Scientist: The target is a DUF3562 domain-containing protein from Methylobacterium: MSRATDLDAVADACIAAYAVIADHGTPQMKMLIRVLLHIVGREIVQDLERRERADDGTPEGSPERDTGA

The starting antibody Fv, numbered sequentially along each chain, is: VH: QVHLVQSGSELKKPGASVKVSCKASGYSFTKSIIKWVRQAPGQGLEWMGWIIAYNGKPAYAQGFTGRFVFSLDTSVDTAFLEISSLKTEDTGIYYCATMRMEEGESIFAQLYDMDVWGRGTLVTVSS VL: QSVLTQPPSASGTPGQSVNISCSGSSSNIGDFSVYWYQQLPGTAPKLLIYRNNKRPSGVPDRFSGSKSDTSASLAISGLRSEDEADYYCATEGSSAFVILFGGGTKLTVL

In silico complex, binder last:
Amino acid sequence: MSRATDLDAVADACIAAYAVIADHGTPQMKMLIRVLLHIVGREIVQDLERRERADDGTPEGSPERDTGA
Amino acid sequence: QVHLVQSGSELKKPGASVKVSCKASGYSFTKSIIKWVRQAPGQGLEWMGWIIAYNGKPAYAQGFTGRFVFSLDTSVDTAFLEISSLKTEDTGIYYCATMRMEEGESIFAQLYDMDVWGRGTLVTVSS
Amino acid sequence: QSVLTQPPSASGTPGQSVNISCSGSSSNIGDFSVYWYQQLPGTAPKLLIYRNNKRPSGVPDRFSGSKSDTSASLAISGLRSEDEADYYCATEGSSAFVILFGGGTKLTVL
């Protein structure tokens, strides 16, 4: 089972948990699940970029862009 | 430049099906989430849901969990909306939208942001 | 019957300022970021304001957003005839994976 399949399973679980927490959770739970989704989403991006470099031989990718500035 | 190019207008009869396309260019499609928004004639914007490009998994707003199907073809960076068993109340403009993705940003940072829009596809359903 | 309530219309003359309101609740605007979209006649919506008060590149600073408690406001200063459009607020709903849109405000520049 590939790294991408493992991360997809983690994302699925977090998205499912988010759906339940959005309807039934405390504000703290809502905040924490969003943080967890953010972390998982960054891991997925890093994995996709690693696979793209391996597939075409391109040197490792660009620096991370500033999203909050 | 990040662009979403949508397919042209459709004229359909009740009971038919329609498939709207949304072709992405100028960015990494697999890192995006494609959102769908409907606008009935003379009405406001209505949220339909989204599809995650890297795994093809959709989420639908309530009211869109039956006859509406989101799908993708990542080989041509294209998202699709299919509507089956068309009703006259399905008449409207269907937009696809996404967030311009920054390098290294989390896929889930973009769940609700829509800063790139297609021009919309008018679907008219009449007898 | 939008959960987010906007006035159906607003008007001003060139050079004036106008505010467009968006009223919601603690479970949407109170908890979550507000977005504003401009829709010029016959065109797709365009993001004007994100995360309450930030402007995307290319949106002039005469457009500004604010949020207080369970309400948000879009301010447009120095009105121009090309500002004549429909304006929609949006925010997350209390249910997962839902964006709420306001009903829209038609701005007329007289």

All structures and binding effects here are computed, not measured.

Round one is heavy-chain Asn55Arg, replacing a hydrogen-bond partner of target Asp8. What happens?

Colleague: The prediction is level. Arginine forms salt bridges with target Asp8 and Asp12, but heavy-chain Lys57 loses its bridge to Asp8, so the gain and loss may cancel.

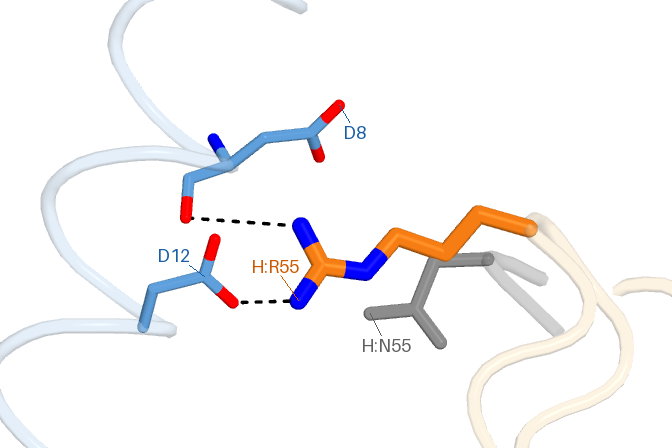
Heavy-chain Asn55Arg beside target Asp8 and Asp12, with the old side chain gray, the new one orange and target residues blue. The close-ups each come from a single predicted structure, whose polar contacts are dashed; only those that persist from model to model count as bonds in the text.

Scientist: And heavy-chain Gly104Asp, where glycine grazes target Arg42, Val45 and Glu49?

Colleague: It ties with the incumbent. Aspartate lands near the like-charged target Glu49, while light-chain Asp31 gains a possibly offsetting salt bridge to target Lys30.

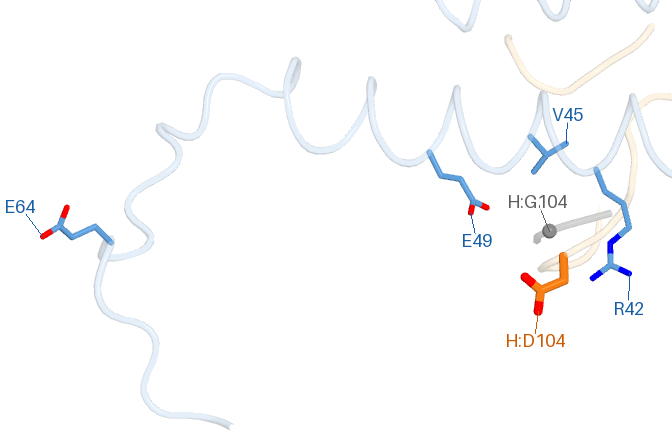
Heavy-chain Gly104Asp with target Arg42, Val45 and Glu49.

Scientist: What about heavy-chain Lys57Ile? That lysine bridges to target Asp8 and Asp12.

Colleague: It comes out behind in the prediction. Isoleucine packs against target Ile15, but both bridges disappear, as does heavy-chain Asn55's hydrogen bond. This acidic patch probably needs a positive partner.

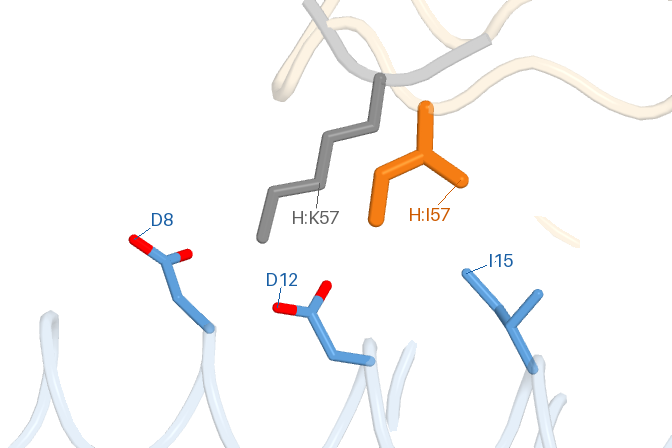
Heavy-chain Lys57Ile with target Asp8, Asp12 and Ile15.

Scientist: Next are heavy-chain Ser28Lys and Ile107Trp. Serine brushes target Glu52, and isoleucine rests on target Ile44 and Val45.

Colleague: The pair falls far behind, with no reliable predicted binding position. Tryptophan may be too bulky against that helix, though either substitution could be responsible.

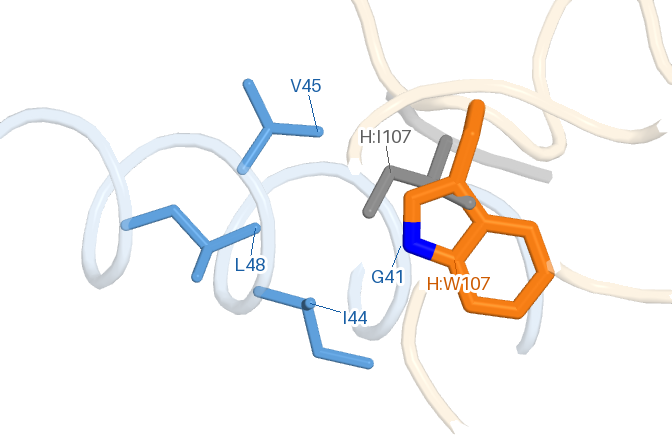
Heavy-chain Ile107Trp with target Gly41, Ile44, Val45 and Leu48.

Scientist: Suppose heavy-chain Asn55Arg, at the target Asp8 contact, joins Thr30Arg, where threonine skims target Leu48 and Glu52?

Colleague: They finish even with the incumbent. Heavy-chain Arg55 again takes over a salt bridge from Lys57, and Arg30 approaches the like-charged target Arg51, apparently adding nothing.

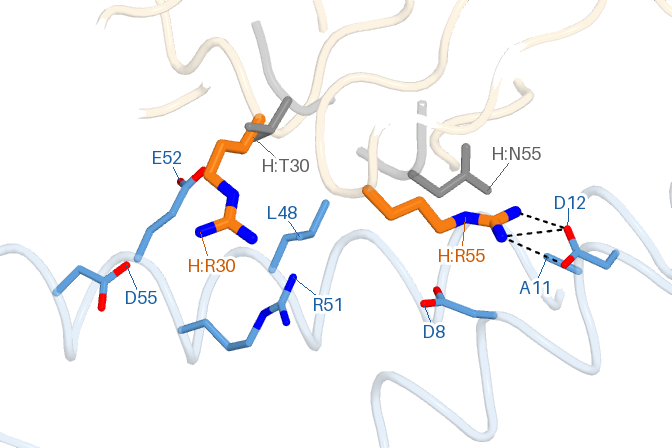
Heavy-chain Asn55Arg and Thr30Arg with target Asp8, Asp12, Leu48 and Arg51.

Scientist: How about heavy-chain Asn55Tyr with Phe108Met? Asparagine bonds to target Asp8, and phenylalanine contacts target Ala11, Ile15, Leu37 and Gly41.

Colleague: That comes out far behind, and the modelled docking is uncertain. Flexible methionine may cover this hydrophobic patch less well than a ring, but the tyrosine could also be to blame.

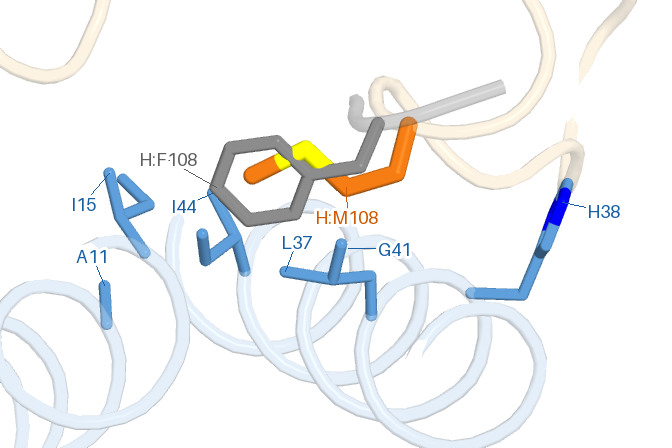
Heavy-chain Phe108Met with target Ala11, Ile15, Leu37 and Gly41.

Scientist: And heavy-chain Glu102Thr with Glu105Leu? The first glutamate lies against target Arg65, and the second hardly reaches target Val45.

Colleague: The prediction barely moves. Threonine makes no lasting contact and leucine remains marginal, suggesting that neither glutamate contributes much.

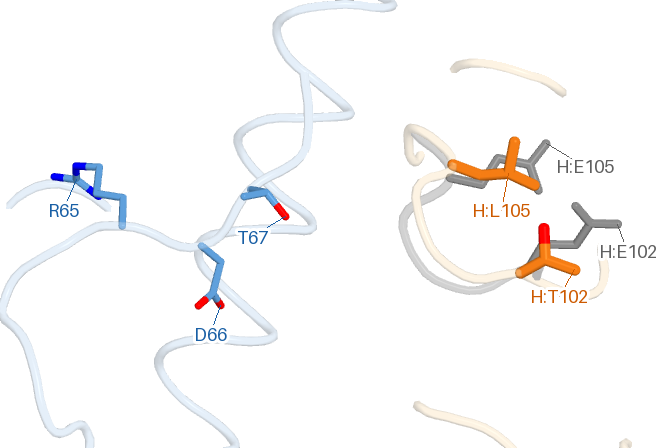
Heavy-chain Glu102Thr and Glu105Leu with target Arg65, Asp66 and Thr67.

Scientist: Then heavy-chain Ser28Gln, near target Glu52, with Ser106Thr? Ser106 nestles against target His38, Gly41 and Arg42, hydrogen-bonding to the backbone of His38 and Arg42.

Colleague: Those come out behind, without a trustworthy modelled arrangement. Threonine's extra methyl might crowd the helix, although the glutamine's effect can't be separated.

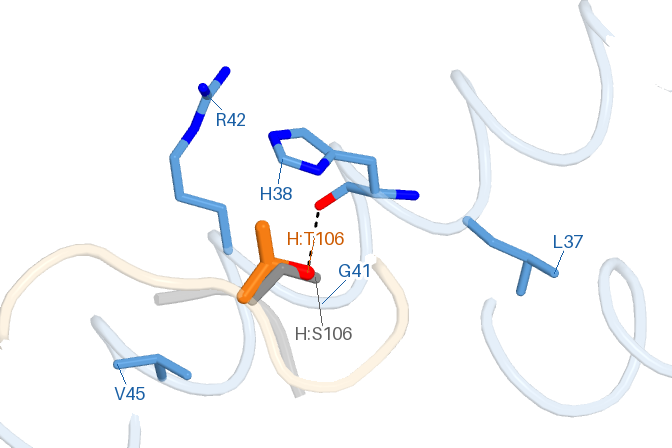
Heavy-chain Ser106Thr with target His38, Gly41 and Arg42.

Scientist: What of light-chain Ser94Asp and Phe97Lys? Serine grazes target Ala22 and Asp23, while phenylalanine packs against target Ile15 and Tyr18.

Colleague: It's a predicted draw. Lysine loses that packing, and aspartate makes a backbone hydrogen bond with target Asp23 despite their matching charges. New contacts from light-chain Asp31 and Phe32 to target Lys30 may compensate.

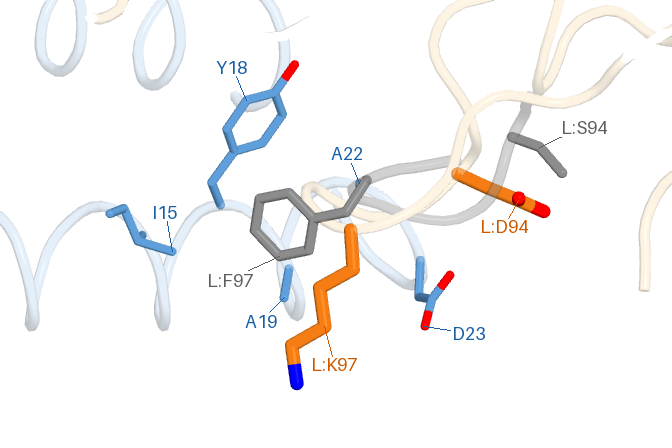
Light-chain Ser94Asp and Phe97Lys with target Ile15, Tyr18, Ala22 and Asp23.

Scientist: Now heavy-chain Glu103Arg with Gly104Glu. Glu103 touches target Ser62 and sits near target Glu49, while glycine skims target Arg42, Val45 and Glu49.

Colleague: Neither ahead nor behind. The new side chains find no steady partners, so relieving the repulsion at position 103 seems to buy little here.

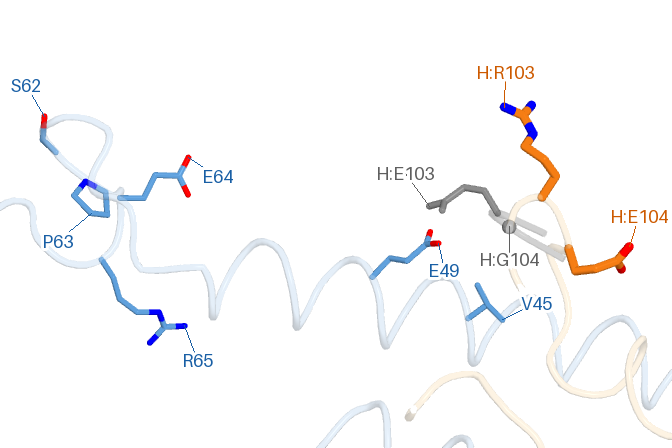
Heavy-chain Glu103Arg and Gly104Glu with target Val45, Glu49 and Ser62.

Scientist: What does heavy-chain Thr30Arg do alone, at the fringe of target Leu48 and Glu52?

Colleague: It stays level. Arginine packs against target Leu48, but nearby target Arg51 and heavy-chain Lys57's lost bridge to Asp8 may offset that.

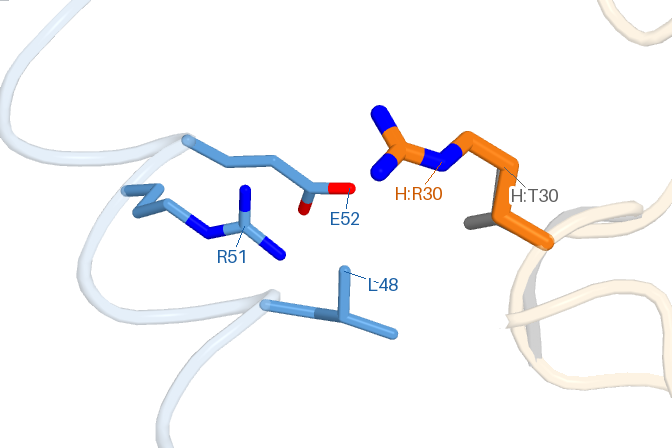
Heavy-chain Thr30Arg with target Leu48, Arg51 and Glu52.

Scientist: And heavy-chain Pro58Thr, where proline has no consistent target contact?

Colleague: It comes out ahead in the prediction and becomes the incumbent. Threonine makes no steady contact either, but heavy-chain Ile107 now reaches target Gly41, and Phe108 reaches target Ile44. Meanwhile, heavy-chain Tyr54 and Lys57 lose their polar links to target Asp8. Removing proline's rigidity may let the loops settle differently.

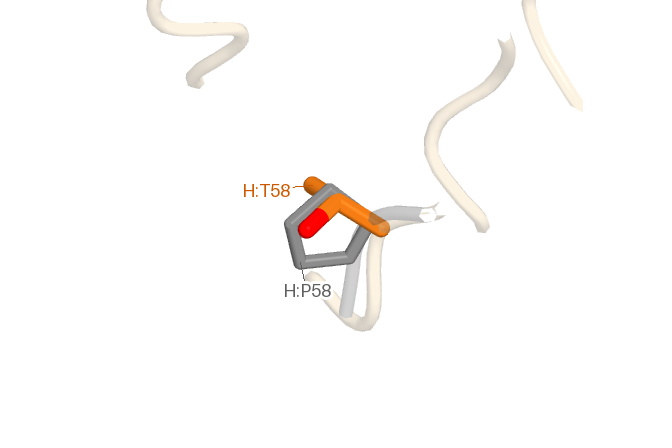
Close-up of heavy-chain Pro58Thr, with no target residue near enough to draw.

Scientist: On that background, what about heavy-chain Ser106Gln, replacing the serine bonded to the backbone of target His38 and Arg42?

Colleague: It drops far behind. Glutamine touches the same residues and bonds to target His38, but serine's paired backbone bonds are gone. A short side chain probably fits best so close to the helix.

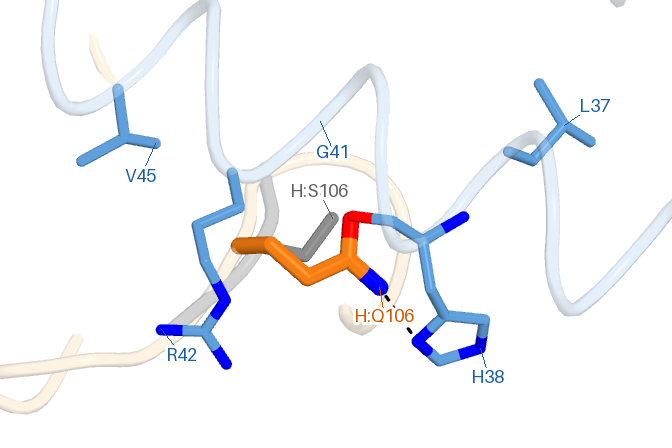
Heavy-chain Ser106Gln with target His38, Gly41 and Arg42.

Scientist: What if heavy-chain Gly104Asp returns, now that glycine makes a backbone hydrogen bond with target Arg42?

Colleague: This time it comes out behind. Aspartate only brushes Arg42, and heavy-chain Asn55 loses its bond to target Asp8. The altered interface may depend more on glycine's flexibility.

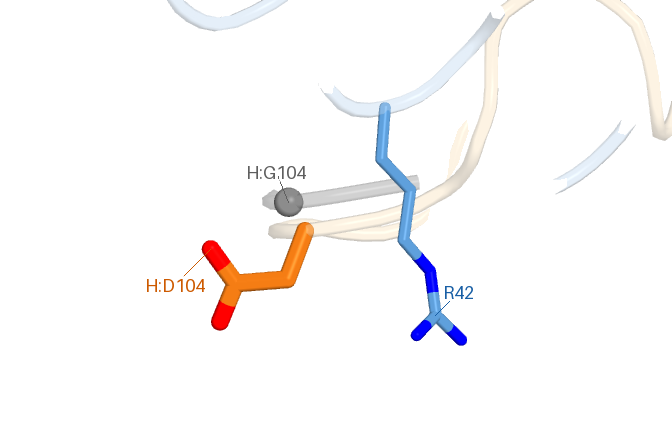
Heavy-chain Gly104Asp with target Arg42.

Scientist: And heavy-chain Gly104Asp at that Arg42 contact, plus Thr30Arg beside target Leu48 and Glu52?

Colleague: The prediction puts them behind. Heavy-chain Arg30 sits near the positive target Arg51. Asp104 keeps the backbone bond, so losing it can't be the whole explanation for aspartate's cost.

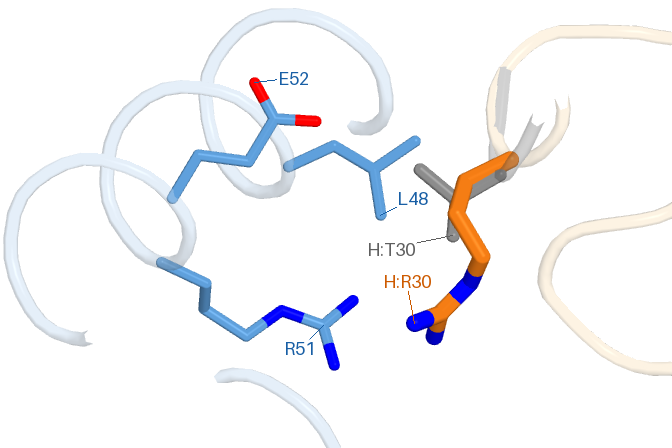
Heavy-chain Thr30Arg with target Leu48, Arg51 and Glu52.

Scientist: Next, heavy-chain Tyr54His and light-chain Phe32His. Tyrosine lies on target Ile44 and Leu48, and phenylalanine on target Arg34.

Colleague: Together they come out ahead and carry forward with Pro58Thr. Heavy-chain His54 keeps the packing and restores a hydrogen bond to target Asp8, while Lys57 again packs against target Asp12. Light-chain His32 only grazes Arg34. A polar ring plausibly suits position 54's mixed surroundings, but neither substitution is tested alone.

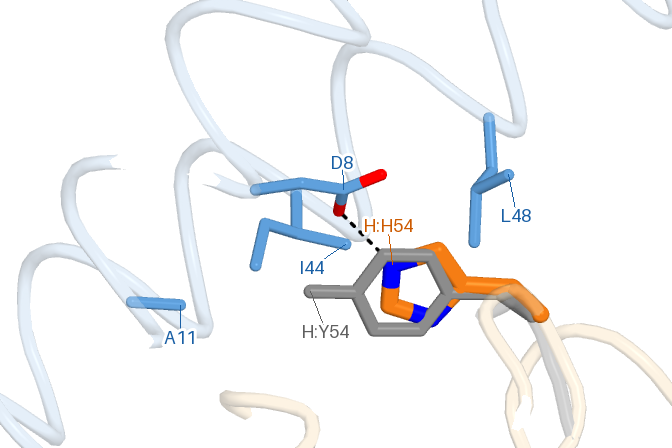
Heavy-chain Tyr54His with target Asp8, Ile44 and Leu48.

Scientist: How do heavy-chain Thr30Arg and Gly104Asp fare against this incumbent? Threonine skims target Leu48 and Glu52, and glycine only just meets target Arg42.

Colleague: They come out behind. Arginine hardly reaches Leu48. Aspartate makes a backbone bond with Arg42 but lies near target Glu49, where repulsion may contribute.

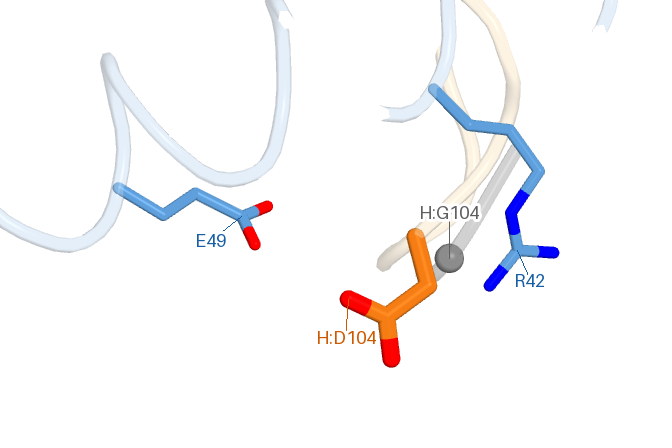
Heavy-chain Gly104Asp with target Arg42 and Glu49.

Scientist: Which design is best overall?

Colleague: The one with heavy-chain Pro58Thr and Tyr54His plus light-chain Phe32His. It comes out far ahead of the start in the prediction, with moderate confidence in its interface: VH: QVHLVQSGSELKKPGASVKVSCKASGYSFTKSIIKWVRQAPGQGLEWMGWIIAHNGKTAYAQGFTGRFVFSLDTSVDTAFLEISSLKTEDTGIYYCATMRMEEGESIFAQLYDMDVWGRGTLVTVSS VL: QSVLTQPPSASGTPGQSVNISCSGSSSNIGDHSVYWYQQLPGTAPKLLIYRNNKRPSGVPDRFSGSKSDTSASLAISGLRSEDEADYYCATEGSSAFVILFGGGTKLTVL

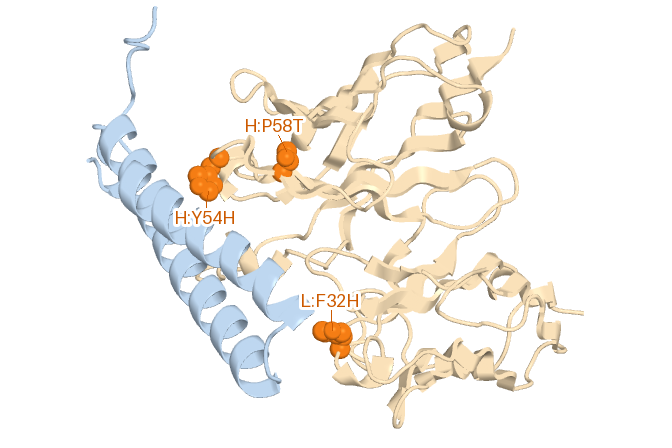
The whole final complex, with the target pale blue, the binder pale orange and side chains that differ from the start as orange spheres.

Scientist: So what does this target want from a binder?

Colleague: The predictions favor a small, polar heavy-chain Ser106 against the backbone of target His38 and Arg42. Beside it, hydrophobic Ile107 and aromatic Phe108 cover the patch around target Ile15, Leu37, Gly41 and Ile44. Target Asp8 takes hydrogen bonds from heavy-chain His54 and Asn55, and target Asp12 pairs with a positive Lys57. Threonine is preferred to proline at heavy-chain 58.

Around the edges, heavy-chain Lys31 pairs with target Glu49, and light-chain Glu92 with target Arg34. Target Tyr18 bonds to heavy-chain Tyr112 and packs against light-chain Ala96 and Phe97, though that phenylalanine appears replaceable.

The predictions argue against enlarging heavy-chain Ser106, making Lys57 hydrophobic, or placing aspartate at 104 once Thr58 is present. Replacing heavy-chain Ile107 or Phe108 looks risky, on evidence from paired substitutions only, and arginines at heavy-chain 30 or 55 bring no predicted gain.